# A minibinder for the strand face of an RTM1-like protein

The binder covers a patch of strands and neighbouring loops on the inactive protein RESTRICTED TEV MOVEMENT 1-like from Solanaceae. Phenylalanines and leucines lie exposed there among polar and charged side chains.

Target sequence, possibly a single domain: MIKVCPFIGLNGEIWDDEEDKVAKIFISHGRRVNFIQFLYIKNGSFVLSNKHGGDGGLRFDTIKLDYPSEFLTWIRGYYVDFRPIVIQPATYVTSITFGTNKATYGPFGSHESCDIEFDFKFGTDASFGGFHGTTHIHYLESIGVYIKPITCPTIVENREADNSNVS

Starting binder, 63 residues: KLIDQFPYNEETEDYDNVTKEQIRKLSIDELIELLEEAAELAPSSLYIKVADVLQEKLKEASQ

Backbone model:
């Protein structure tokens, strides 16, 4: 499984949900994303993730996917990175949007024009392998995805290239 | 709504008198419904308790 995350140099508490499908998403947000909690489906059974983030937030939303015909295909959002300025919190997710084969859900939270965008596309239902990220006590610091690799090793269209022999 | 079966504490404006034992009497489907209802009230002591009990039951059912 491939771990995808654009956030580097993070110091929040690591969380890791290696699961197959998402049925529901619980989101606390306002000026930023405070927590996310996922109801996953694994091997036909529900699995509730830990709450990722803190208890703050003035707004709460629940995404109810129409499982099994509706599935996540992408996420995008924004984050800030204040680490060079040493102000706490140094890095956190300000907004997130979830996309499916049927609909778009969000944005949750809010962002300023200077916030940094992230955008992860998983493609198909079979490609998604769960979420991971980091948290601080009051908010979500980062979120990334697990992508299941294609199992056809002979179909690599990378042609180019290559090593010349230098001896 | 399922949440209407539980006592509301007017002094704290929360469902903080609800116990995990009361919540454990619910089925998994009822717990999922209650978690959604509790989420609409903002993260509260009820949301946390329901999420904890639901997570426990789902782990037990997976074995």
């Amino acid at each position: 499984m491939i771990k995808v995350c654009p956030f580097i140099g993070l110091n929040g508490e690591i969380w890791d949900d290696e699961e197959d499908k998402v049925a529901k998403i619980f989101i606390s947000h306002g000026r930023r994303v405070n927590f996310i909690q996922f109801l996953y489906i694994k091997n036909g059974s529900f699995v509730l993730s830990n709450k990722h983030g803190g208890d703050g937030g003035l707004r709460f939303d629940t995404i109810k996917l129409d499982y099994p015909s509706e599935f996540l295909t992408w996420i995008r959002g924004y984050y800030v990175d204040f680490r060079p300025i040493v102000i706490q919190p140094a890095t956190y997710v300000t907004s997130i949007t979830f996309g499916t084969n049927k609909a778009t859900y969000g944005p949750f939270g809010s962002h300023e024009s200077c916030d940094i965008e992230f955008d992860f596309k998983f493609g198909t239902d079979a490609s998604f392998g769960g979420f991971h990220g980091t948290t601080h006590i009051h908010y979500l610091e980062s979120i990334g995805v697990y992508i299941k690799p294609i199992t056809c090793p002979t179909i690599v269209e990378n042609r180019e290239a290559d090593n010349s022999n230098v001896s | 709504k399922l949440i209407d079966q539980f006592p509301y504490n007017e002094e704290t404006e929360d469902y903080d008198n609800v116990t995990k034992e009361q919540i454990r009497k619910l089925s998994i489907d009822e717990l999922i419904e209650l978690l959604e209802e509790a989420a609409e009230l903002a993260p509260s002591s009820l949301y946390i308790k329901v999420a904890d009990v639901l997570q426990e039951k789902l782990k037990e059912a997976s074995q």

Nothing here is measured in a lab: all structures and effects are computed. Each design is compared with the parent sequence, the best binder so far.

## Helix 3 and the loop before it

Design 1. Binder A42 grazes target F60, and I48 grazes target D55. Had the binder carried A42K and I48D, would it hold the target more firmly?

Prediction: Yes, more firmly, and this becomes the parent sequence. D48 forms a salt bridge with target K51, which may outweigh the like charge of nearby D55. K42 makes no steady contact, though its contribution cannot be separated out.

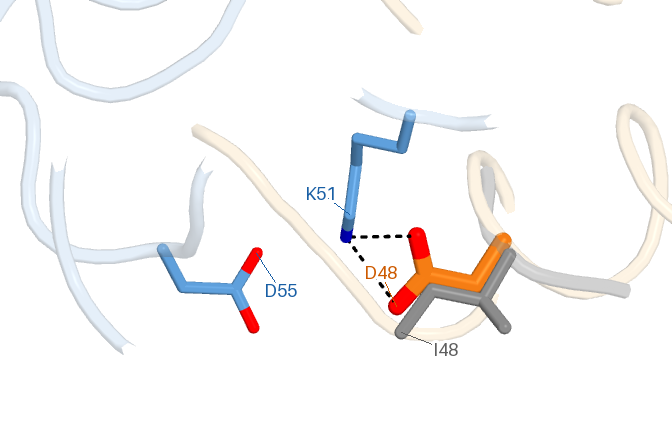
I48D beside target K51 and D55, with the old side chain gray, the new one orange and target residues blue. In every panel, a dashed line is a polar contact in that particular model; the description keeps to bonds found in a majority of the models.

Design 2. Binder Y47 rests on target F26 and F35 and hydrogen-bonds to Q37, while L58 lies against target F46, V47 and L48. Is a Y47K, L58Y variant likely to gain or lose affinity?

Prediction: Likely to lose a great deal. The model cannot place the binder reliably. Losing an aromatic ring at one hydrophobic patch and crowding another are both plausible causes.

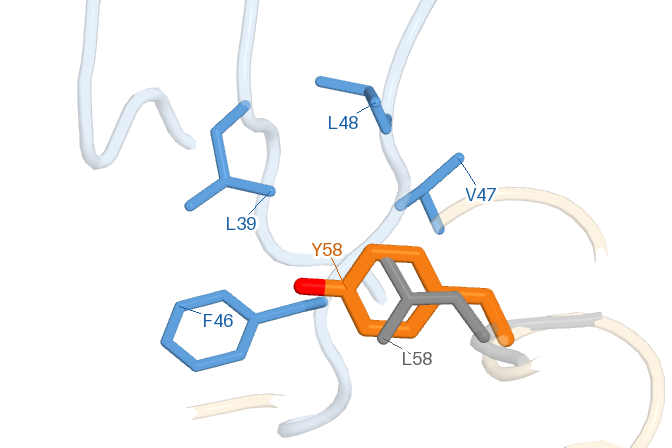
L58Y laid onto the parent's pose, near target L39, F46, V47 and L48.

Design 3. Binder L41 has no steady contact, A51 brushes target Q37 and L48, and L58 covers the target's F46–L48 stretch. Would L41G, A51I and L58T make binding worse or better?

Prediction: Much worse. G41 gains a backbone hydrogen bond with target F60, and I51 meets target Q37, L48 and K51. However, T58 only skims F46, and binder Q55 loses its bonds to the target backbone. Threonine may be too short and polar here.

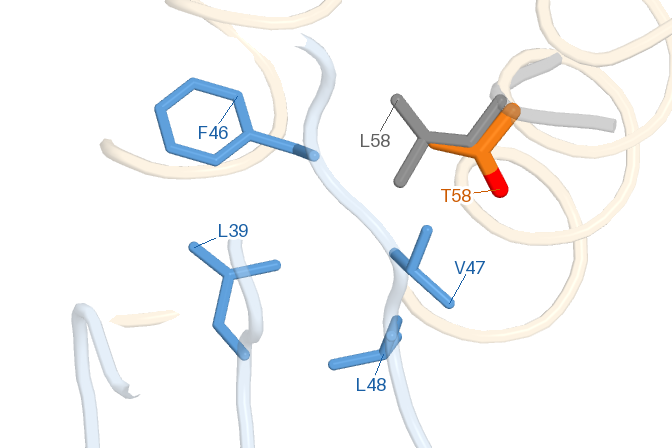
L58T near target L39, F46, V47 and L48.

## The middle of the face and its rim

Design 4. Binder E36 lies against target K24, F26 and K64, forming salt bridges with both lysines. A39 lightly touches target F26, F60 and T62. What do E36D and A39F do to affinity?

Prediction: They leave it about the same, so the parent stays. D36 keeps both bridges but packs only against K24. F39 reaches target F26, I27, F35, F60 and D61, while binder Y47 loses F35. Gains and losses may cancel.

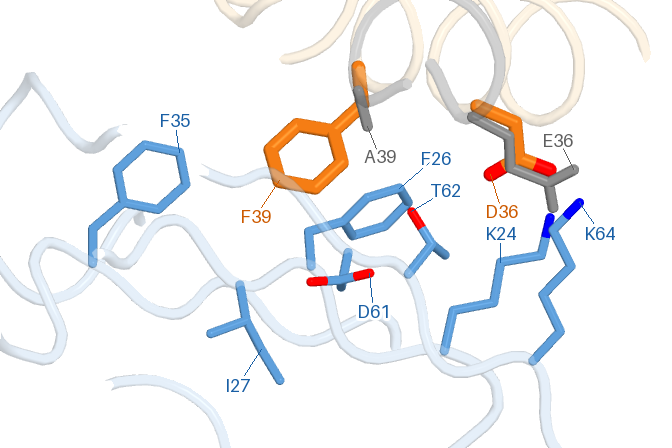
E36D and A39F among target K24, F26, I27, F35, D61, T62 and K64.

Design 5. Binder A39 and Y47 both border target F26, with Y47 also contacting F35 and Q37. Do A39D and Y47W strengthen binding?

Prediction: No, it gets much weaker. W47 keeps the tyrosine's contacts and D39 grazes target F60 and T62, but binder L35 and E36 each lose a packing partner. A carboxylate beside aromatic rings may be costly, as may the bulkier indole.

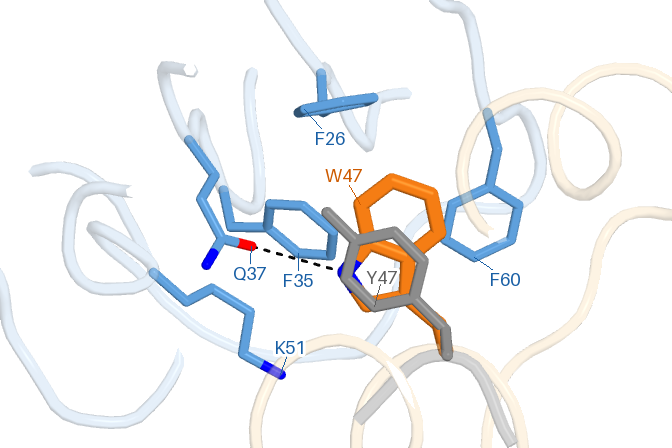
Y47W with target F26, F35, Q37, K51 and F60.

Design 6. Binder A39 makes only light contact, and K42 and S44 make no steady contact. With A39F, K42A and S44Q, would the binder hold on more firmly?

Prediction: No, about as firmly as before, and none is kept. F39 again spreads across the target's aromatic cluster, A42 leans on F60, and Q44 brushes it. The contacts do not explain the lack of gain.

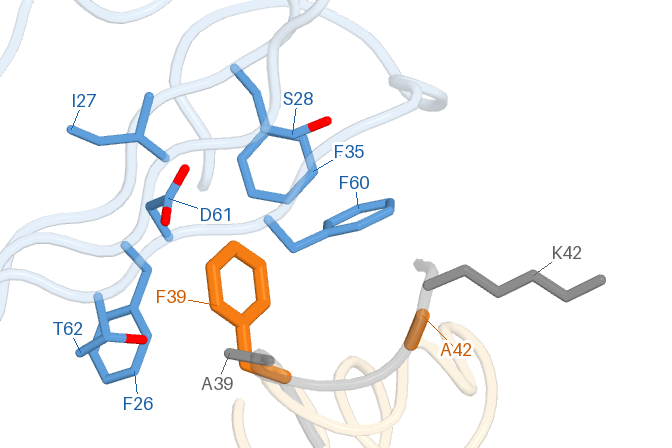
A39F and K42A near target F26, I27, S28, F35, F60, D61 and T62.

Design 7. Binder P43 sits against target F60. Q55 hydrogen-bonds to target N50 and the backbone of L48 and S49. Is affinity likely to rise or fall with P43F and Q55E?

Prediction: Likely to fall. F43 finds no steady partner and E55 only skims target L48 and N50, although binder E40 gains a bridge to K64. Glutamate lacks glutamine's hydrogen-bond donor, a plausible reason for the loss.

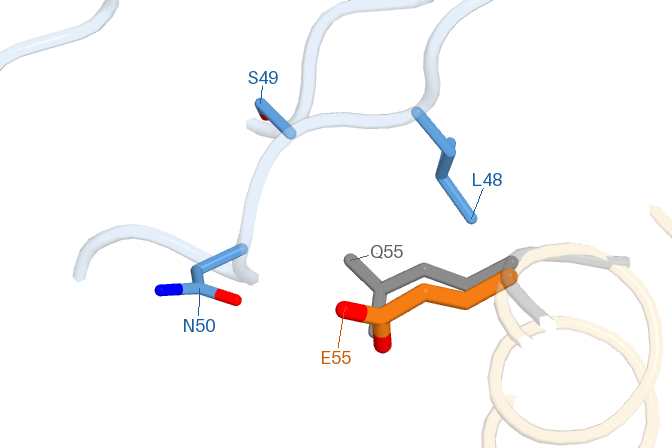
Q55E beside target L48, S49 and N50.

Design 8. Binder P43 contacts target F60, Y47 contacts F26, F35 and Q37, and A51 grazes Q37 and L48. Would P43Y, Y47S and A51Q make a worse binder or a better one?

Prediction: Far worse. Q51 hydrogen-bonds to target Q37, but Y43 and S47 make no steady contact, and binder I32 and E36 lose some packing. One polar bond probably cannot replace a ring's coverage.

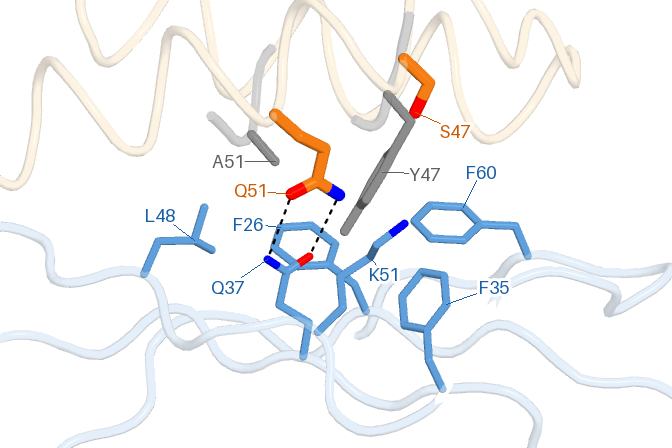
Y47S and A51Q with target F26, F35, Q37, L48, K51 and F60.

Design 9. Binder E36 bridges target K24 and K64, while L54 and L58 share target L48. What happens to affinity with E36T, L54N and L58K?

Prediction: It drops. T36 touches K24 but forms neither bridge. N54 and K58 bond to the target backbone at S49 and L48, respectively, while binder Q55 loses those bonds. The exchange apparently fails to repay the lost charge pairing and hydrophobic cover.

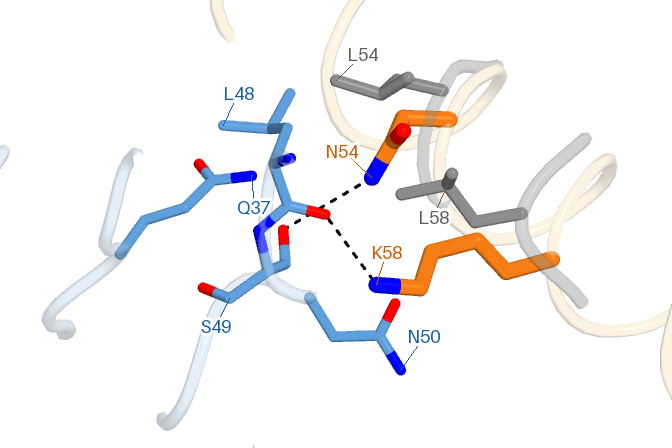
L58K and L54N near target Q37, L48, S49 and N50, with the old binder laid onto the new pose.

## Helix 2 and the aromatic cluster

Design 10. Binder L35 rests on target F26 and L48, and A39 sits lightly by F26, F60 and T62. Do L35A and A39F tighten binding?

Prediction: No, it stays about the same, and the parent stands. F39 makes its broad contacts, but A35 touches only F26 and binder Y47 loses target F35. Packing may simply be redistributed.

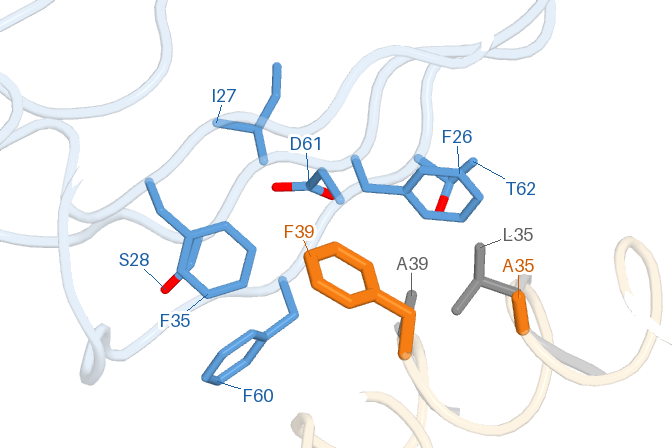
A39F and L35A near target F26, I27, S28, F35, F60, D61 and T62.

Design 11. Binder A39 grazes the aromatic cluster, P43 leans on target F60, and S62 has no steady contact. Had the binder carried A39F, P43F and S62A, would its grip be firmer?

Prediction: Yes, firmer, and all three enter the parent sequence. F39 covers target F26, I27, F35, F60 and D61, and binder E40 bridges to K64. Neither F43 nor A62 makes steady contact. The added packing plausibly helps, but earlier A39F combinations are neutral, so no single mutation earns the credit.

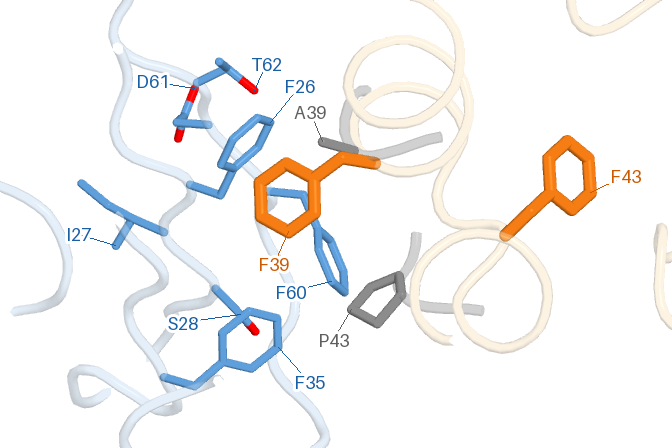
A39F and P43F near target F26, I27, S28, F35, F60, D61 and T62.

Design 12. Binder I28 brushes target F46, F39 covers the aromatic cluster, and Q55 bonds to the target's L48–N50 stretch. Are I28Y, F39K and Q55K likely to gain or lose affinity?

Prediction: Likely to lose heavily, with no dependable pose. Lysine may suit neither the rings around binder position 39 nor the hydrogen-bond pattern at 55.

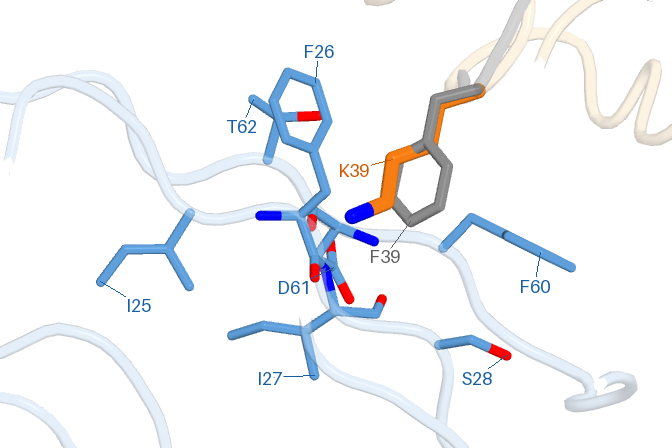
F39K laid onto the parent's pose, near target I25 to S28 and F60 to T62.

Design 13. Binder E36 pairs with target K24 and K64, E40 with K64, and F39 lies on the aromatic cluster. Would E36W, F39Y and E40W worsen or improve binding?

Prediction: Worsen it greatly. No trustworthy complex emerges. Replacing both acids with bulky rings removes the lysines' partners, which could matter more than the added hydroxyl at 39.

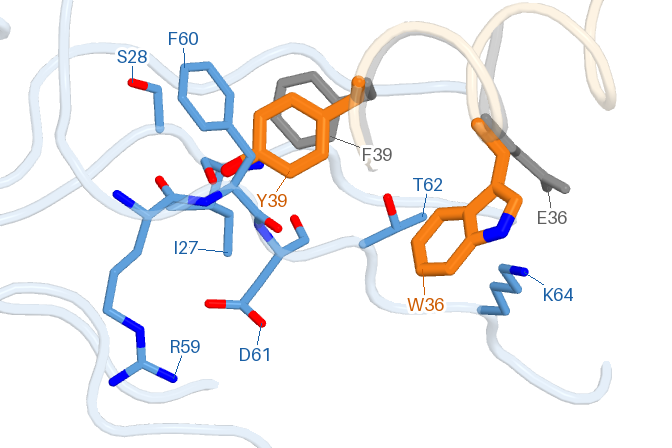
F39Y and E36W laid onto the parent's pose, near target I27, S28, R59 to T62 and K64.

Design 14. Binder E36 bridges the two target lysines, F39 and Y47 share target F26 and F35, and Y47 bonds to Q37. How do E36Q, F39I and Y47F affect affinity?

Prediction: They reduce it sharply, leaving the pose uncertain. These mild-looking mutations remove a charge, a ring and a hydroxyl together, and any of those losses could contribute.

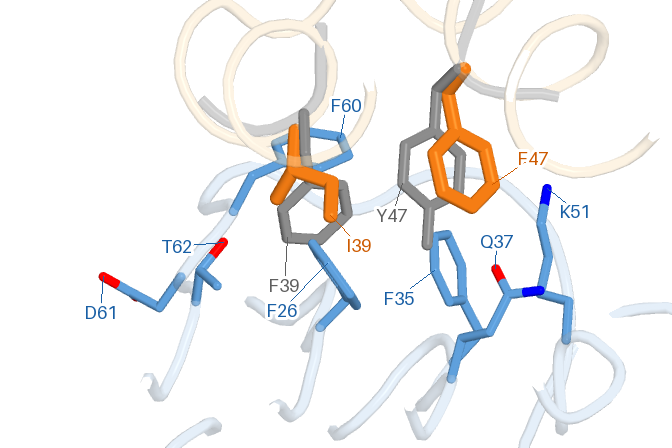
F39I and Y47F laid onto the parent's pose, near target F26, F35, Q37, K51 and F60 to T62.

Design 15. Binder I32 touches target K24, L39 and F46, while F39 and Y47 cover the aromatic cluster. Do I32M, F39L and Y47L strengthen binding?

Prediction: No, it becomes far weaker, without a reliable pose. All three replacements are hydrophobic, which suggests that shape matters too.

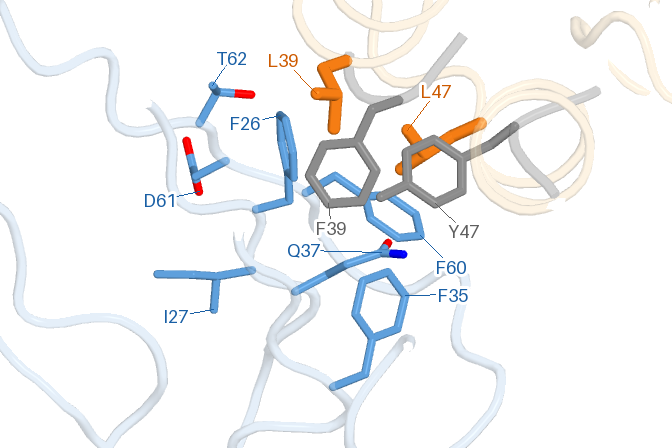
F39L and Y47L with target F26, I27, F35, Q37 and F60 to T62.

## Across both helices

Design 16. Binder F39 covers the cluster, A51 skims target Q37 and L48, and L58 lies on target F46–L48. With F39Y, A51V and L58H, would the hold be firmer?

Prediction: No, much less firm, and the binder's placement is unresolved. Extra polarity at two hydrophobic patches may be responsible, as may crowding at 51.

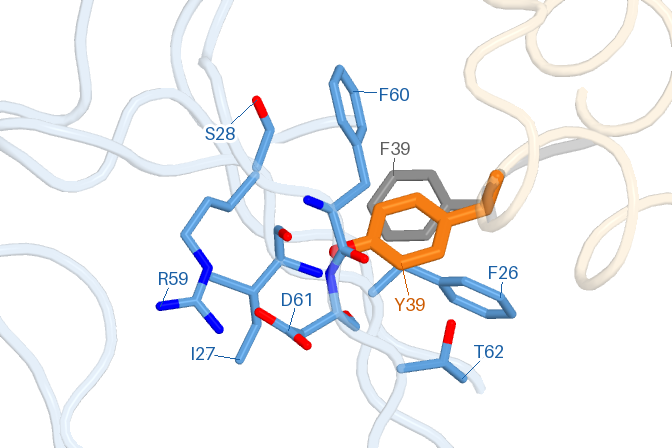
F39Y laid onto the parent's pose, near target F26 to S28 and R59 to T62.

Design 17. Binder E40 bridges target K64, Y47 contacts F26, F35 and Q37, and A51 brushes Q37 and L48. Is an E40D, Y47D, A51N variant likely to gain or lose affinity?

Prediction: Likely to lose a lot. D40 bonds to target T62, D47 bridges K51 and N51 bonds to Q37. These polar links probably cannot offset the lost aromatic packing, K64 bridge and bond from binder Q55 to N50.

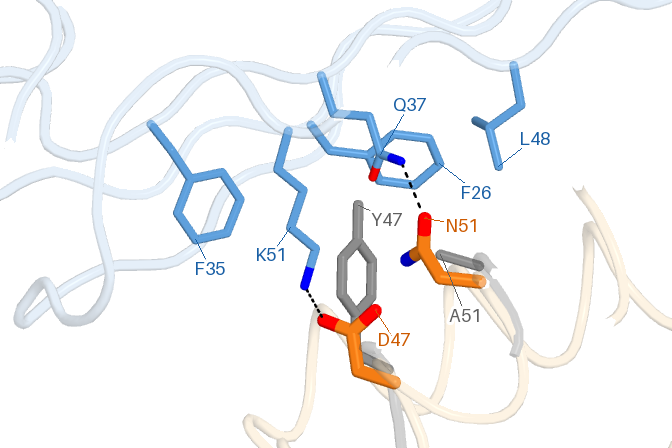
Y47D and A51N with target F26, F35, Q37, L48 and K51.

## What the target wants

Design 11 is the best overall and is predicted to bind far better than the start, with a confidently modelled interface. It carries A39F, A42K, P43F, I48D and S62A. In this complex, binder K42 also rests on target F60 and bonds to the backbone of target L58.

Final binder: KLIDQFPYNEETEDYDNVTKEQIRKLSIDELIELLEEAFELKFSSLYDKVADVLQEKLKEAAQ

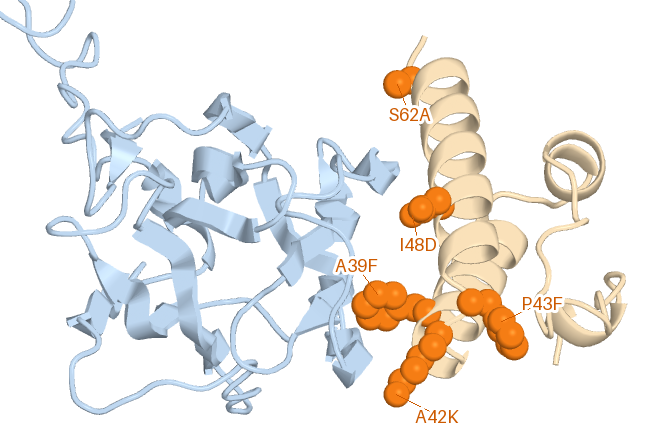
The final complex, with the target pale blue, the binder pale orange and side chains that differ from the start as orange spheres.

Every design changes several residues, so preferences at single positions are inferences. The predictions favor binder F39 and Y47 over target F26 and F35, with the tyrosine's hydroxyl available to Q37. They favor aliphatic side chains at binder 32, 35, 54 and 58, especially leucine at 58, to cover the patch around target F46 and L48.

At the rim, they favor acids at binder 36, 40 and 48, facing target K24, K64 and K51, and glutamine at 55 for bonding to the target's L48–N50 stretch. They disfavor charge at 39, replacing Y47 or L58, enlarging A51, and trading hydrophobic cover for extra polar bonds.